Q: What is the target, and where is its site?

A: It is an MFS transporter permease from Desulfobacterales, possibly just one domain. The site spans helix, strands and loops, mixing hydrophobic side chains with lysines and arginines. All structures and binding effects here are computed, not measured.

Q: Here is the target: MKEIVIKKEDAVFWMDQSGCWRNSSGKFRKKKVIDLFHQSIAKDDDGYFIAQVRDGILEKVYFRVEDTAFFVFEVLINDDIILTLNTGKLLALDPGNLYVRDDHLYLDHENERIKFSERAMMQISSIIEEEGDHLVIYVRGNAFPIPEAPSSATAQETTDHFYQPS

And the starting minibinder: MSEKEEKRFNEFIELLRKKGFKIEPGEDVEDLKEIFAITSENPGMFGFLEKIYSDEYGEKVFKLLKEFFEKLQ

Computed backbone of the complex, before any changes:
């Protein structure tokens, strides 16, 4: 299948650290465009891209991310905690996968780092408590610690990743 | 948008108005400008945004936009 590829350095839009799509004119405003972009995120060894097949041609546009490509946008708190991702997909929270880094809440899921938006963080904060010097989340009456991850300020992760098996 | 892209967008808006399409100043123009800019900057995005163009502005506007961009190629 023929491919049309726009490389990351040539793409004119990106995902900012807050989960908003941006270009040189600023933040995307049209909901249908925003929703389509979020729904269309895919990944391969070269990074994140937006893609479709049209007239037998695969059109791929790679884009950069300031932090993460995936976000929790909404939190529904019942007996189970249900997360709505920026893609529109639903995910049941596994509290063992939560961590804090640089004052932001993240979730690891299927080899993806997923960042809680400010709105989602406000929604989930009602079941998070400070216990001593760390945070705890209460799910179904059980307490789960939320660890703090090391800061991302160092560049060593790139070098170590090259020499370490995944 | 670049100065050249802005001129081309204004030309497209004038084409639509001459064809009798009601393009309201303000939000309608800004929304269309956003989609036009994305498509102009990444031509492969035209097909990606096709459904939005058709649903929001009608099939005839979409066909005019498609023809407009093809003339730029």
């Amino acid at each position: 299948m023929k491919e049309i590829v726009i490389k990351k350095e040539d793409a004119v839009f990106w995902m900012d650290q807050s989960g908003c799509w941006r270009n040189s004119s600023g933040k995307f405003r049209k909901k249908k465009v925003i929703d389509l972009f979020h729904q269309s995120i895919a990944k391969d060894d070269d990074g994140y891209f937006i893609a479709q097949v049209r007239d037998g041609i695969l059109e791929k546009v790679y884009f950069r991310v300031e932090d993460t490509a995936f976000f929790v946008f909404e939190v529904l708190i019942n007996d189970d905690i249900i997360l709505t991702l920026n893609t529109g997909k639903l995910l049941a929270l596994d509290p063992g996968n939560l961590y804090v880094r640089d004052d932001h809440l993240y979730l690891d899921h299927e080899n993806e780092r997923i960042k809680f938006s400010e709105r989602a963080m406000m929604q989930i904060s009602s079941i998070i408590e400070e216990e001593g010097d760390h945070l705890v989340i209460y799910v179904r009456g059980n307490a789960f610690p939320i660890p703090e991850a090391p800061s991302s300020a160092t560049a060593q992760e790139t070098t170590d990743h090259f020499y370490q098996p995944s | 948008m670049s100065e050249k892209e802005e001129k081309r967008f204004n030309e497209f808006i004038e084409l639509l108005r001459k064809k009798g399409f009601k393009i309201e100043p303000g939000e309608d123009v800004e929304d269309l400008k956003e989609i036009f800019a994305i498509t102009s900057e990444n031509p492969g995005m035209f097909g990606f945004l096709e459904k939005i163009y058709s649903d929001e502005y009608g099939e005839k506007v979409f066909k005019l936009l498609k023809e407009f961009f093809e003339k730029l190629q």

How do they meet?

A: On binder helix 2, D31 and E34 engage target R29 and K30, while I38 rests on target F28. On helix 3, F48 lies among target L36, F37, S40, I50, A51 and Q52. Each mutant is compared with the parent, the best design so far.

Q: What do the binder changes I38L and G47N do to binding?

A: They leave predicted binding about the same, so the parent stays. Leucine touches target F28 as isoleucine does. N47 keeps the backbone hydrogen bond to target Q52 and adds bonds to target R54 and E59, without evident net benefit.

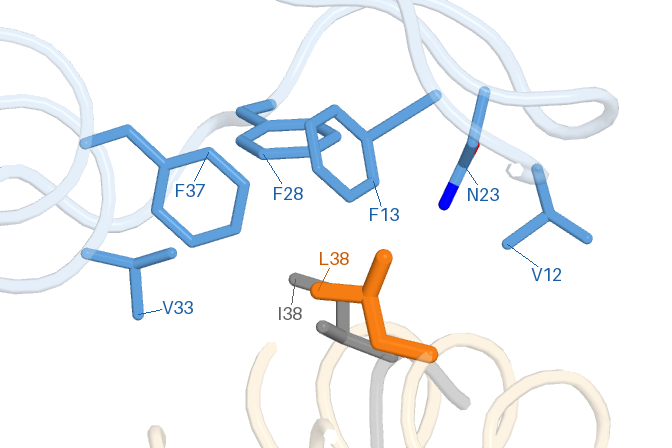
I38L near target F13 and F28, with the old side chain gray, the new one orange and target residues blue. These views use one predicted model apiece and draw its polar contacts as dashes; the description keeps to bonds found in a majority of the models.

Q: Do E34D and I38R leave binding unchanged?

A: No, predicted binding goes down, and no reliable pose emerges. The shorter aspartate may miss E34's hydrogen bonds to the backbone of target R29 and K30, while arginine brings charge to a hydrophobic contact with target F28.

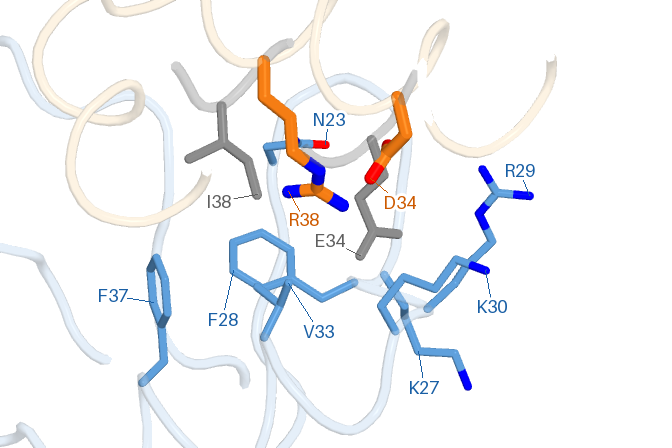
E34D and I38R near target F28, R29 and K30.

Q: How does the E41D, Y57A mutant compare with the parent?

A: It is predicted to bind more weakly. In the parent, E41 leans on target V12 and Y57 only grazes target K30. Both side chains shrink, but with the mutant's placement uncertain, the cause is unclear.

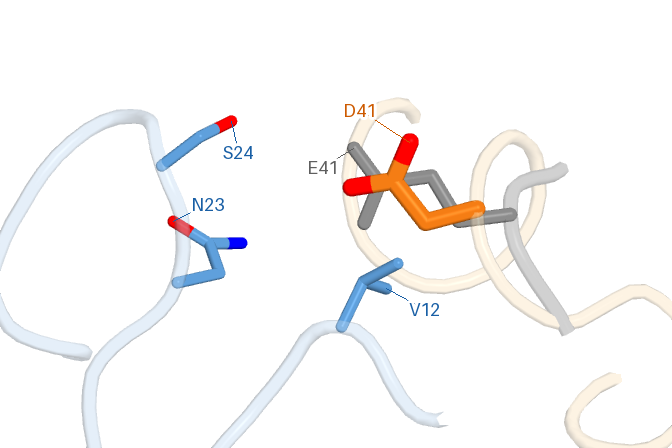
E41D near target V12, N23 and S24.

Q: Gain, loss or no change from A37V, G47N and F48W?

A: A predicted loss, with no dependable pose. The parent's A37 has no steady contact, G47 bonds to target Q52, and F48 is closely surrounded. Added bulk may be hard to fit, though no single change can be blamed.

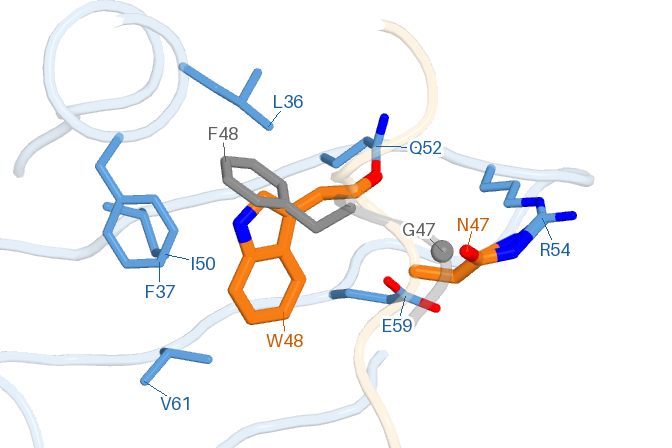
F48W and G47N near target L36, Q52 and R54.

Q: What is the expected outcome of D31S, F46I and F48Y?

A: Likely impaired binding, and the pose is unresolved. Serine cannot keep D31's salt bridges to target R29 and K30, and tyrosine adds a hydroxyl to F48's largely hydrophobic surroundings. Binder F46 has no steady target contact to lose.

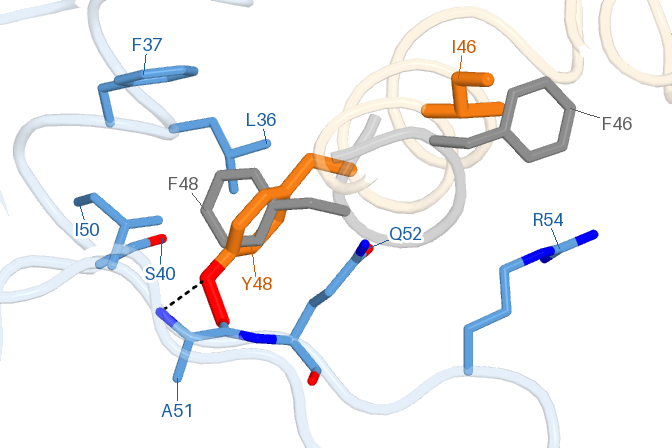
F48Y and F46I near target L36, F37 and I50.

Q: Is the I38L, F48R mutant a weaker or stronger partner?

A: Weaker, the prediction suggests, though it cannot place the binder reliably. Since I38L is tolerated alongside G47N, suspicion falls on arginine, which replaces the aromatic ring against target L36, F37 and I50 with a charge.

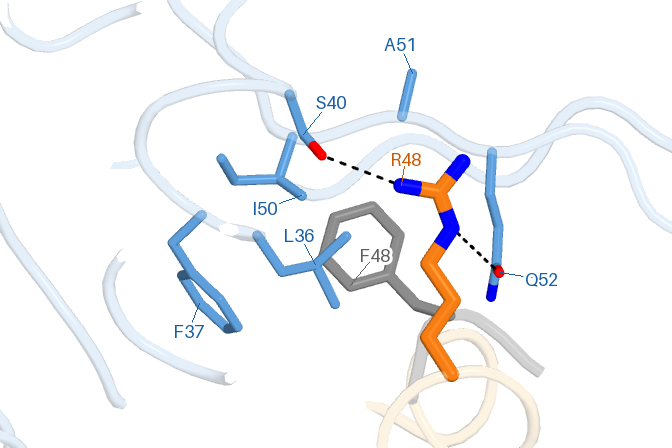
F48R near target L36, F37 and I50.

Q: What do L49M and Y57D do to binding?

A: They impair predicted binding and leave the pose in doubt. Flexible methionine may cover target V33 less well than leucine. Both mutants that replace binder Y57 fare worse, so it could matter beyond its faint contact with target K30.

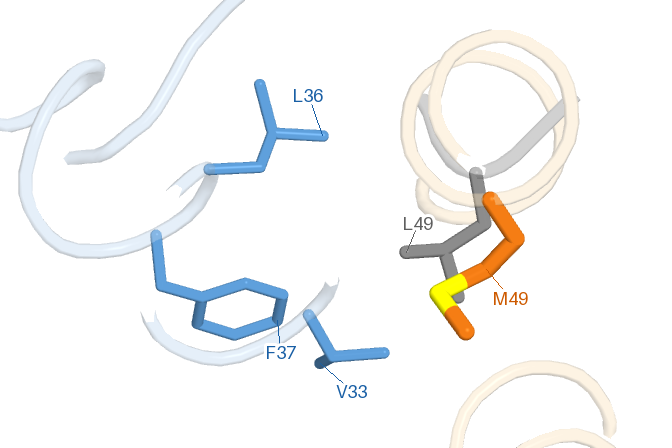
L49M near target V33, L36 and F37.

Q: Do I38L and F48W leave binding unchanged?

A: No, predicted binding goes up, and this becomes the parent. L38 reaches target F13 as well as F28. The larger W48 gains target V61, giving up target F37 and the backbone bond to Q52. Elsewhere, binder N42 meets target I6, while binder M1 and I35 lose contacts. The pair may fit the hydrophobic surface better together, as neither change brings a gain in its earlier combinations.

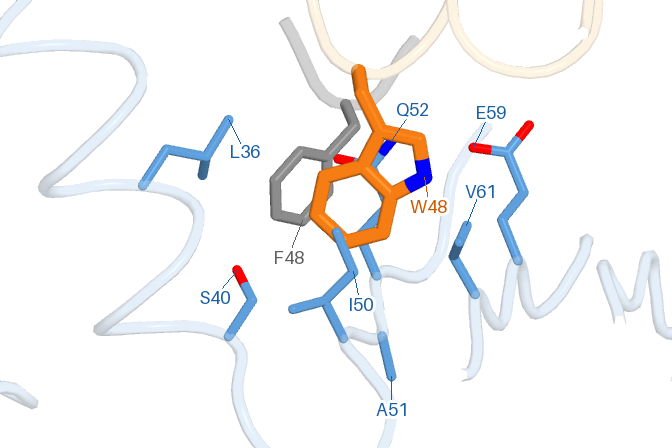
F48W near target L36, I50 and V61.

Q: How does the M45V, E50R mutant compare with this parent?

A: It binds more weakly in the prediction, with no settled pose. Valine probably lacks M45's reach across target F13, F37 and V61. Binder E50 forms a salt bridge with target R54, which arginine would tend to repel.

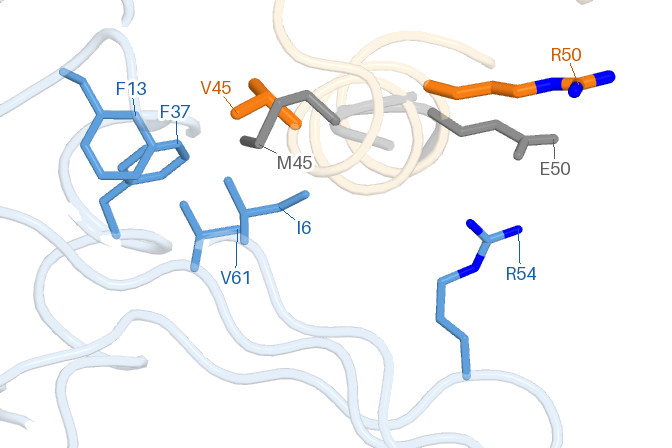
M45V and E50R near target F13, F37 and R54.

Q: Gain, loss or no change from E34Q and L38Y?

A: A large predicted loss. Neutral glutamine may weaken E34's bond to the backbone of target R29, and tyrosine may crowd target F13 and F28. Without a trustworthy pose, both remain inferences.

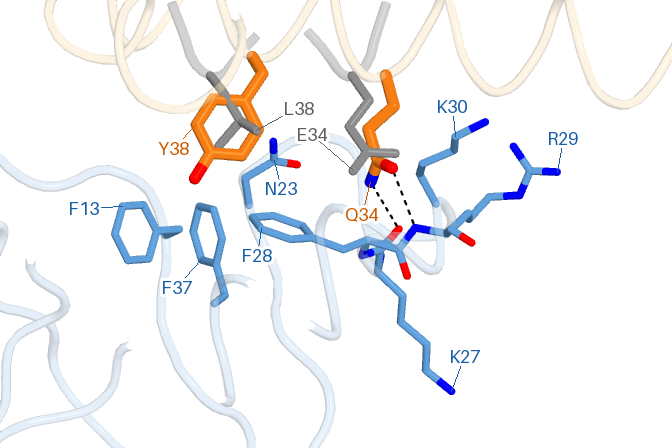
E34Q and L38Y near target F13, F28 and R29.

Q: What is the expected outcome of A37V, G44I and G47N?

A: Likely much improved binding, and all three are carried forward. V37 settles against target N23. I44 covers target I4, I6 and E59, where glycine has no steady contact, and N47 hydrogen bonds to target Q52, R54 and E59. A37V, G47N and F48W fare worse on the starting design, so I44 or L38 may be what lets them work here.

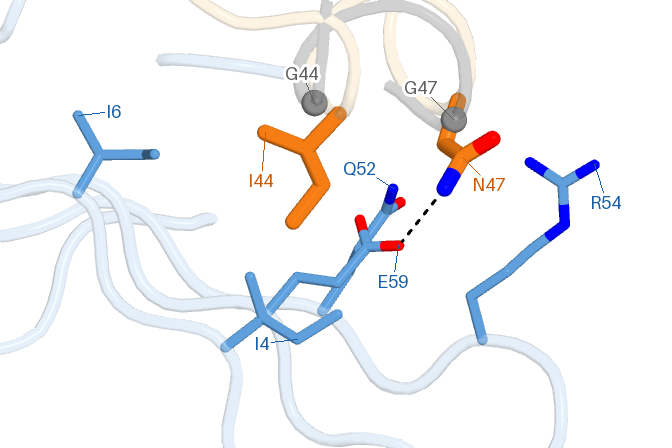
G47N and G44I near target I4, I6, R54 and E59.

Q: Is the E30D, E34R, L49N mutant a weaker or stronger partner?

A: Far weaker, by prediction, and its position is uncertain. Arginine reverses E34's charge beside target R29, which the parent's E30 also touches. Polar asparagine seems a poor substitute for L49 against target V33 and F37.

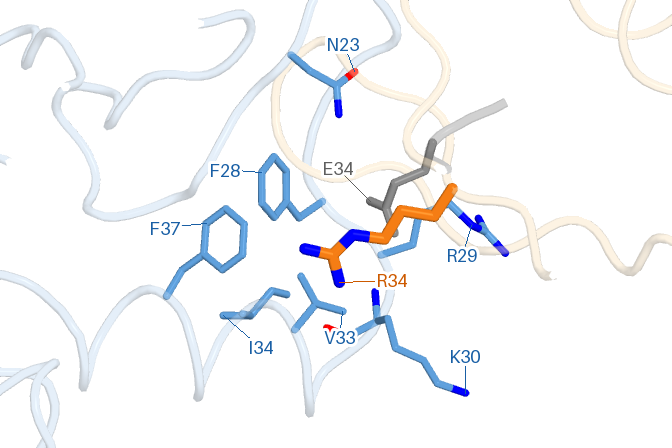
E34R, laid onto the parent's pose, near target F28, R29 and K30.

Q: What do L38V and L49V do to binding?

A: They greatly impair predicted binding, leaving no clear pose. The parent's L38 touches target F13 and F28, and its L49 touches target V33 and F37. Valine is still hydrophobic, but may be too short, and it favors helices less.

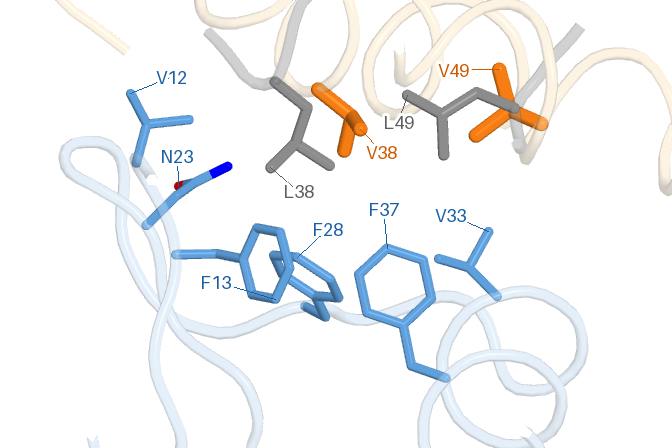
L38V and L49V near target F13, F28, V33 and F37.

Q: Do D31N and E34D leave binding unchanged?

A: No, predicted binding falls sharply. N31 loses the salt bridge to target R29, and D34 only brushes the loop whose backbone E34 bonds to. Binder W48 also loses target F37. Keeping the charge at 34 apparently cannot preserve its contacts without the length.

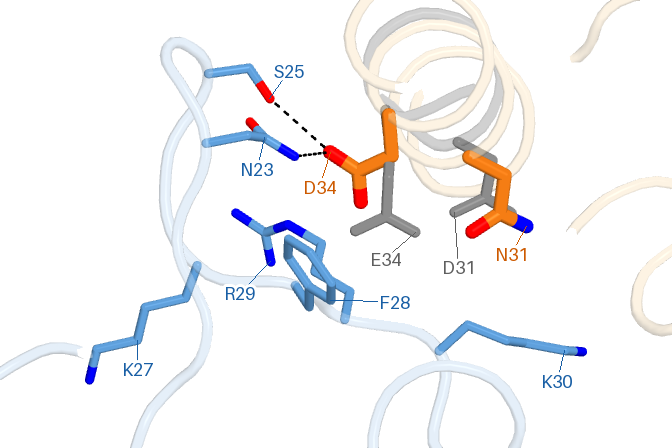
E34D and D31N near target F28, R29 and K30.

Q: How does the L38I, I52T mutant compare with the parent?

A: It is predicted to bind far more weakly. I38 loses target F13, and the smaller, more polar T52 loses target V33. Binder M45 and N47 shed contacts too, suggesting that small differences in shape can loosen the wider interface.

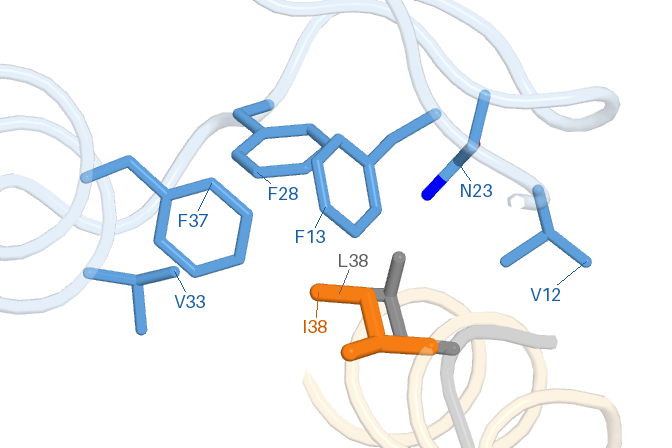
L38I near target F13 and F28.

Q: Gain, loss or no change from W48S and I52L?

A: A large computed loss, with no convincing pose. Serine is probably too small to replace W48's broad packing and its hydrogen bond to target E59. Leucine's effect beside target K32 and V33 cannot be separated out.

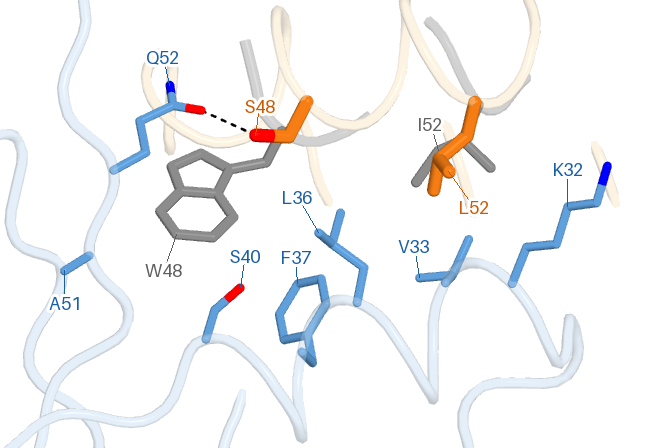
W48S and I52L near target V33, L36 and Q52.

Q: What is the expected outcome of E14A and E59K in the binder?

A: Likely improved binding, and this becomes the parent. Neither position touches the target steadily, before or after, so any effect seems indirect. Binder E50 gains a salt bridge to target R54, and binder K51 meets target L36 and Q52, while binder E34, W48 and Y53 lose some packing.

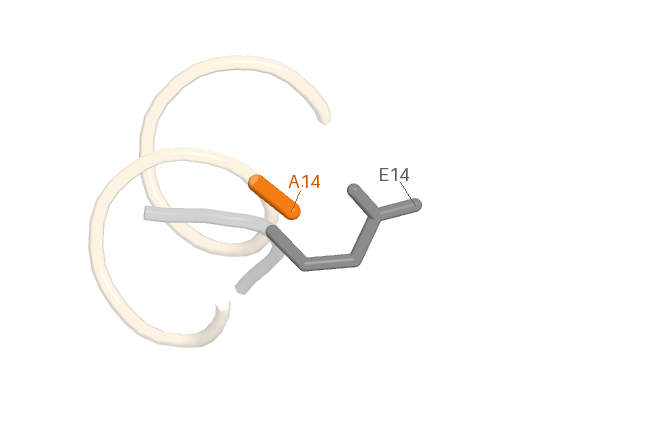
E14A, with no target residue close enough to draw.

Q: Is the D31I, I52V, Y53F mutant a weaker or stronger partner?

A: Apparently neither, in the prediction, so the parent stays. I31 trades the salt bridge with target R29 for contact with target K30, while binder E27 takes up that bridge, perhaps compensating. V52 still touches target K32, V33 and L36, and F53 keeps target K30.

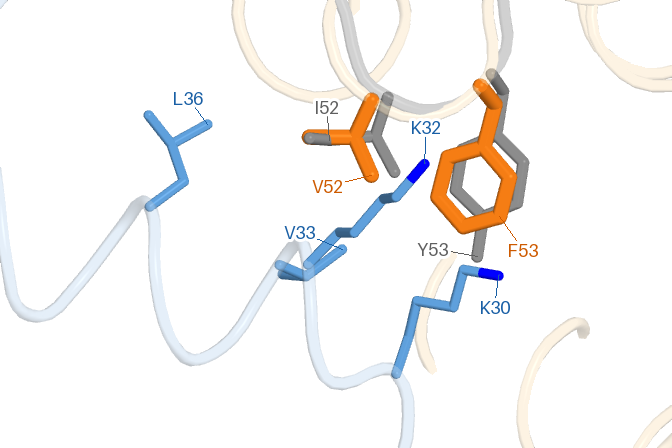
I52V and Y53F near target K30, K32, V33 and L36.

Q: Which design is best overall?

A: The one carrying E14A, A37V, I38L, G44I, G47N, F48W and E59K, which is predicted to bind far better than the start: MSEKEEKRFNEFIALLRKKGFKIEPGEDVEDLKEIFVLTSENPIMFNWLEKIYSDEYGKKVFKLLKEFFEKLQ

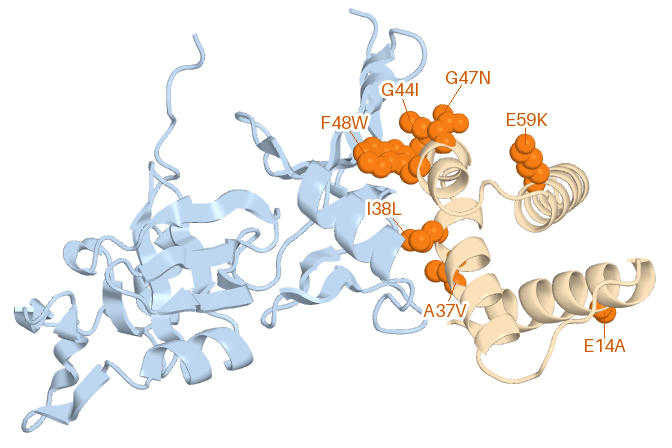
The final complex, target pale blue and binder pale orange, with side chains that differ from the start as orange spheres.

Q: What does this target want from a binder?

A: The predictions favor a closely fitted hydrophobic face, though the evidence comes from combined changes. Binder L38 covers target F13 and F28, I44 covers target I4 and I6, and M45 spans target F13, F37 and V61. Binder W48 lays a broad ring against target L36 and I50, while L49 and a hydrophobic residue at 52 meet target V33.

Around that face, they favor binder E34 reaching the backbone of target R29 and K30, N47 bonding to target R54 and E59, and acidic partners for target R29 and R54. The partner for R29 apparently need not sit at binder position 31. They disfavor mutants that shorten or neutralize binder E34, shrink the side chains at 38, 45, 48 or 49, or put arginine against the hydrophobic surface or the target's own positive charges.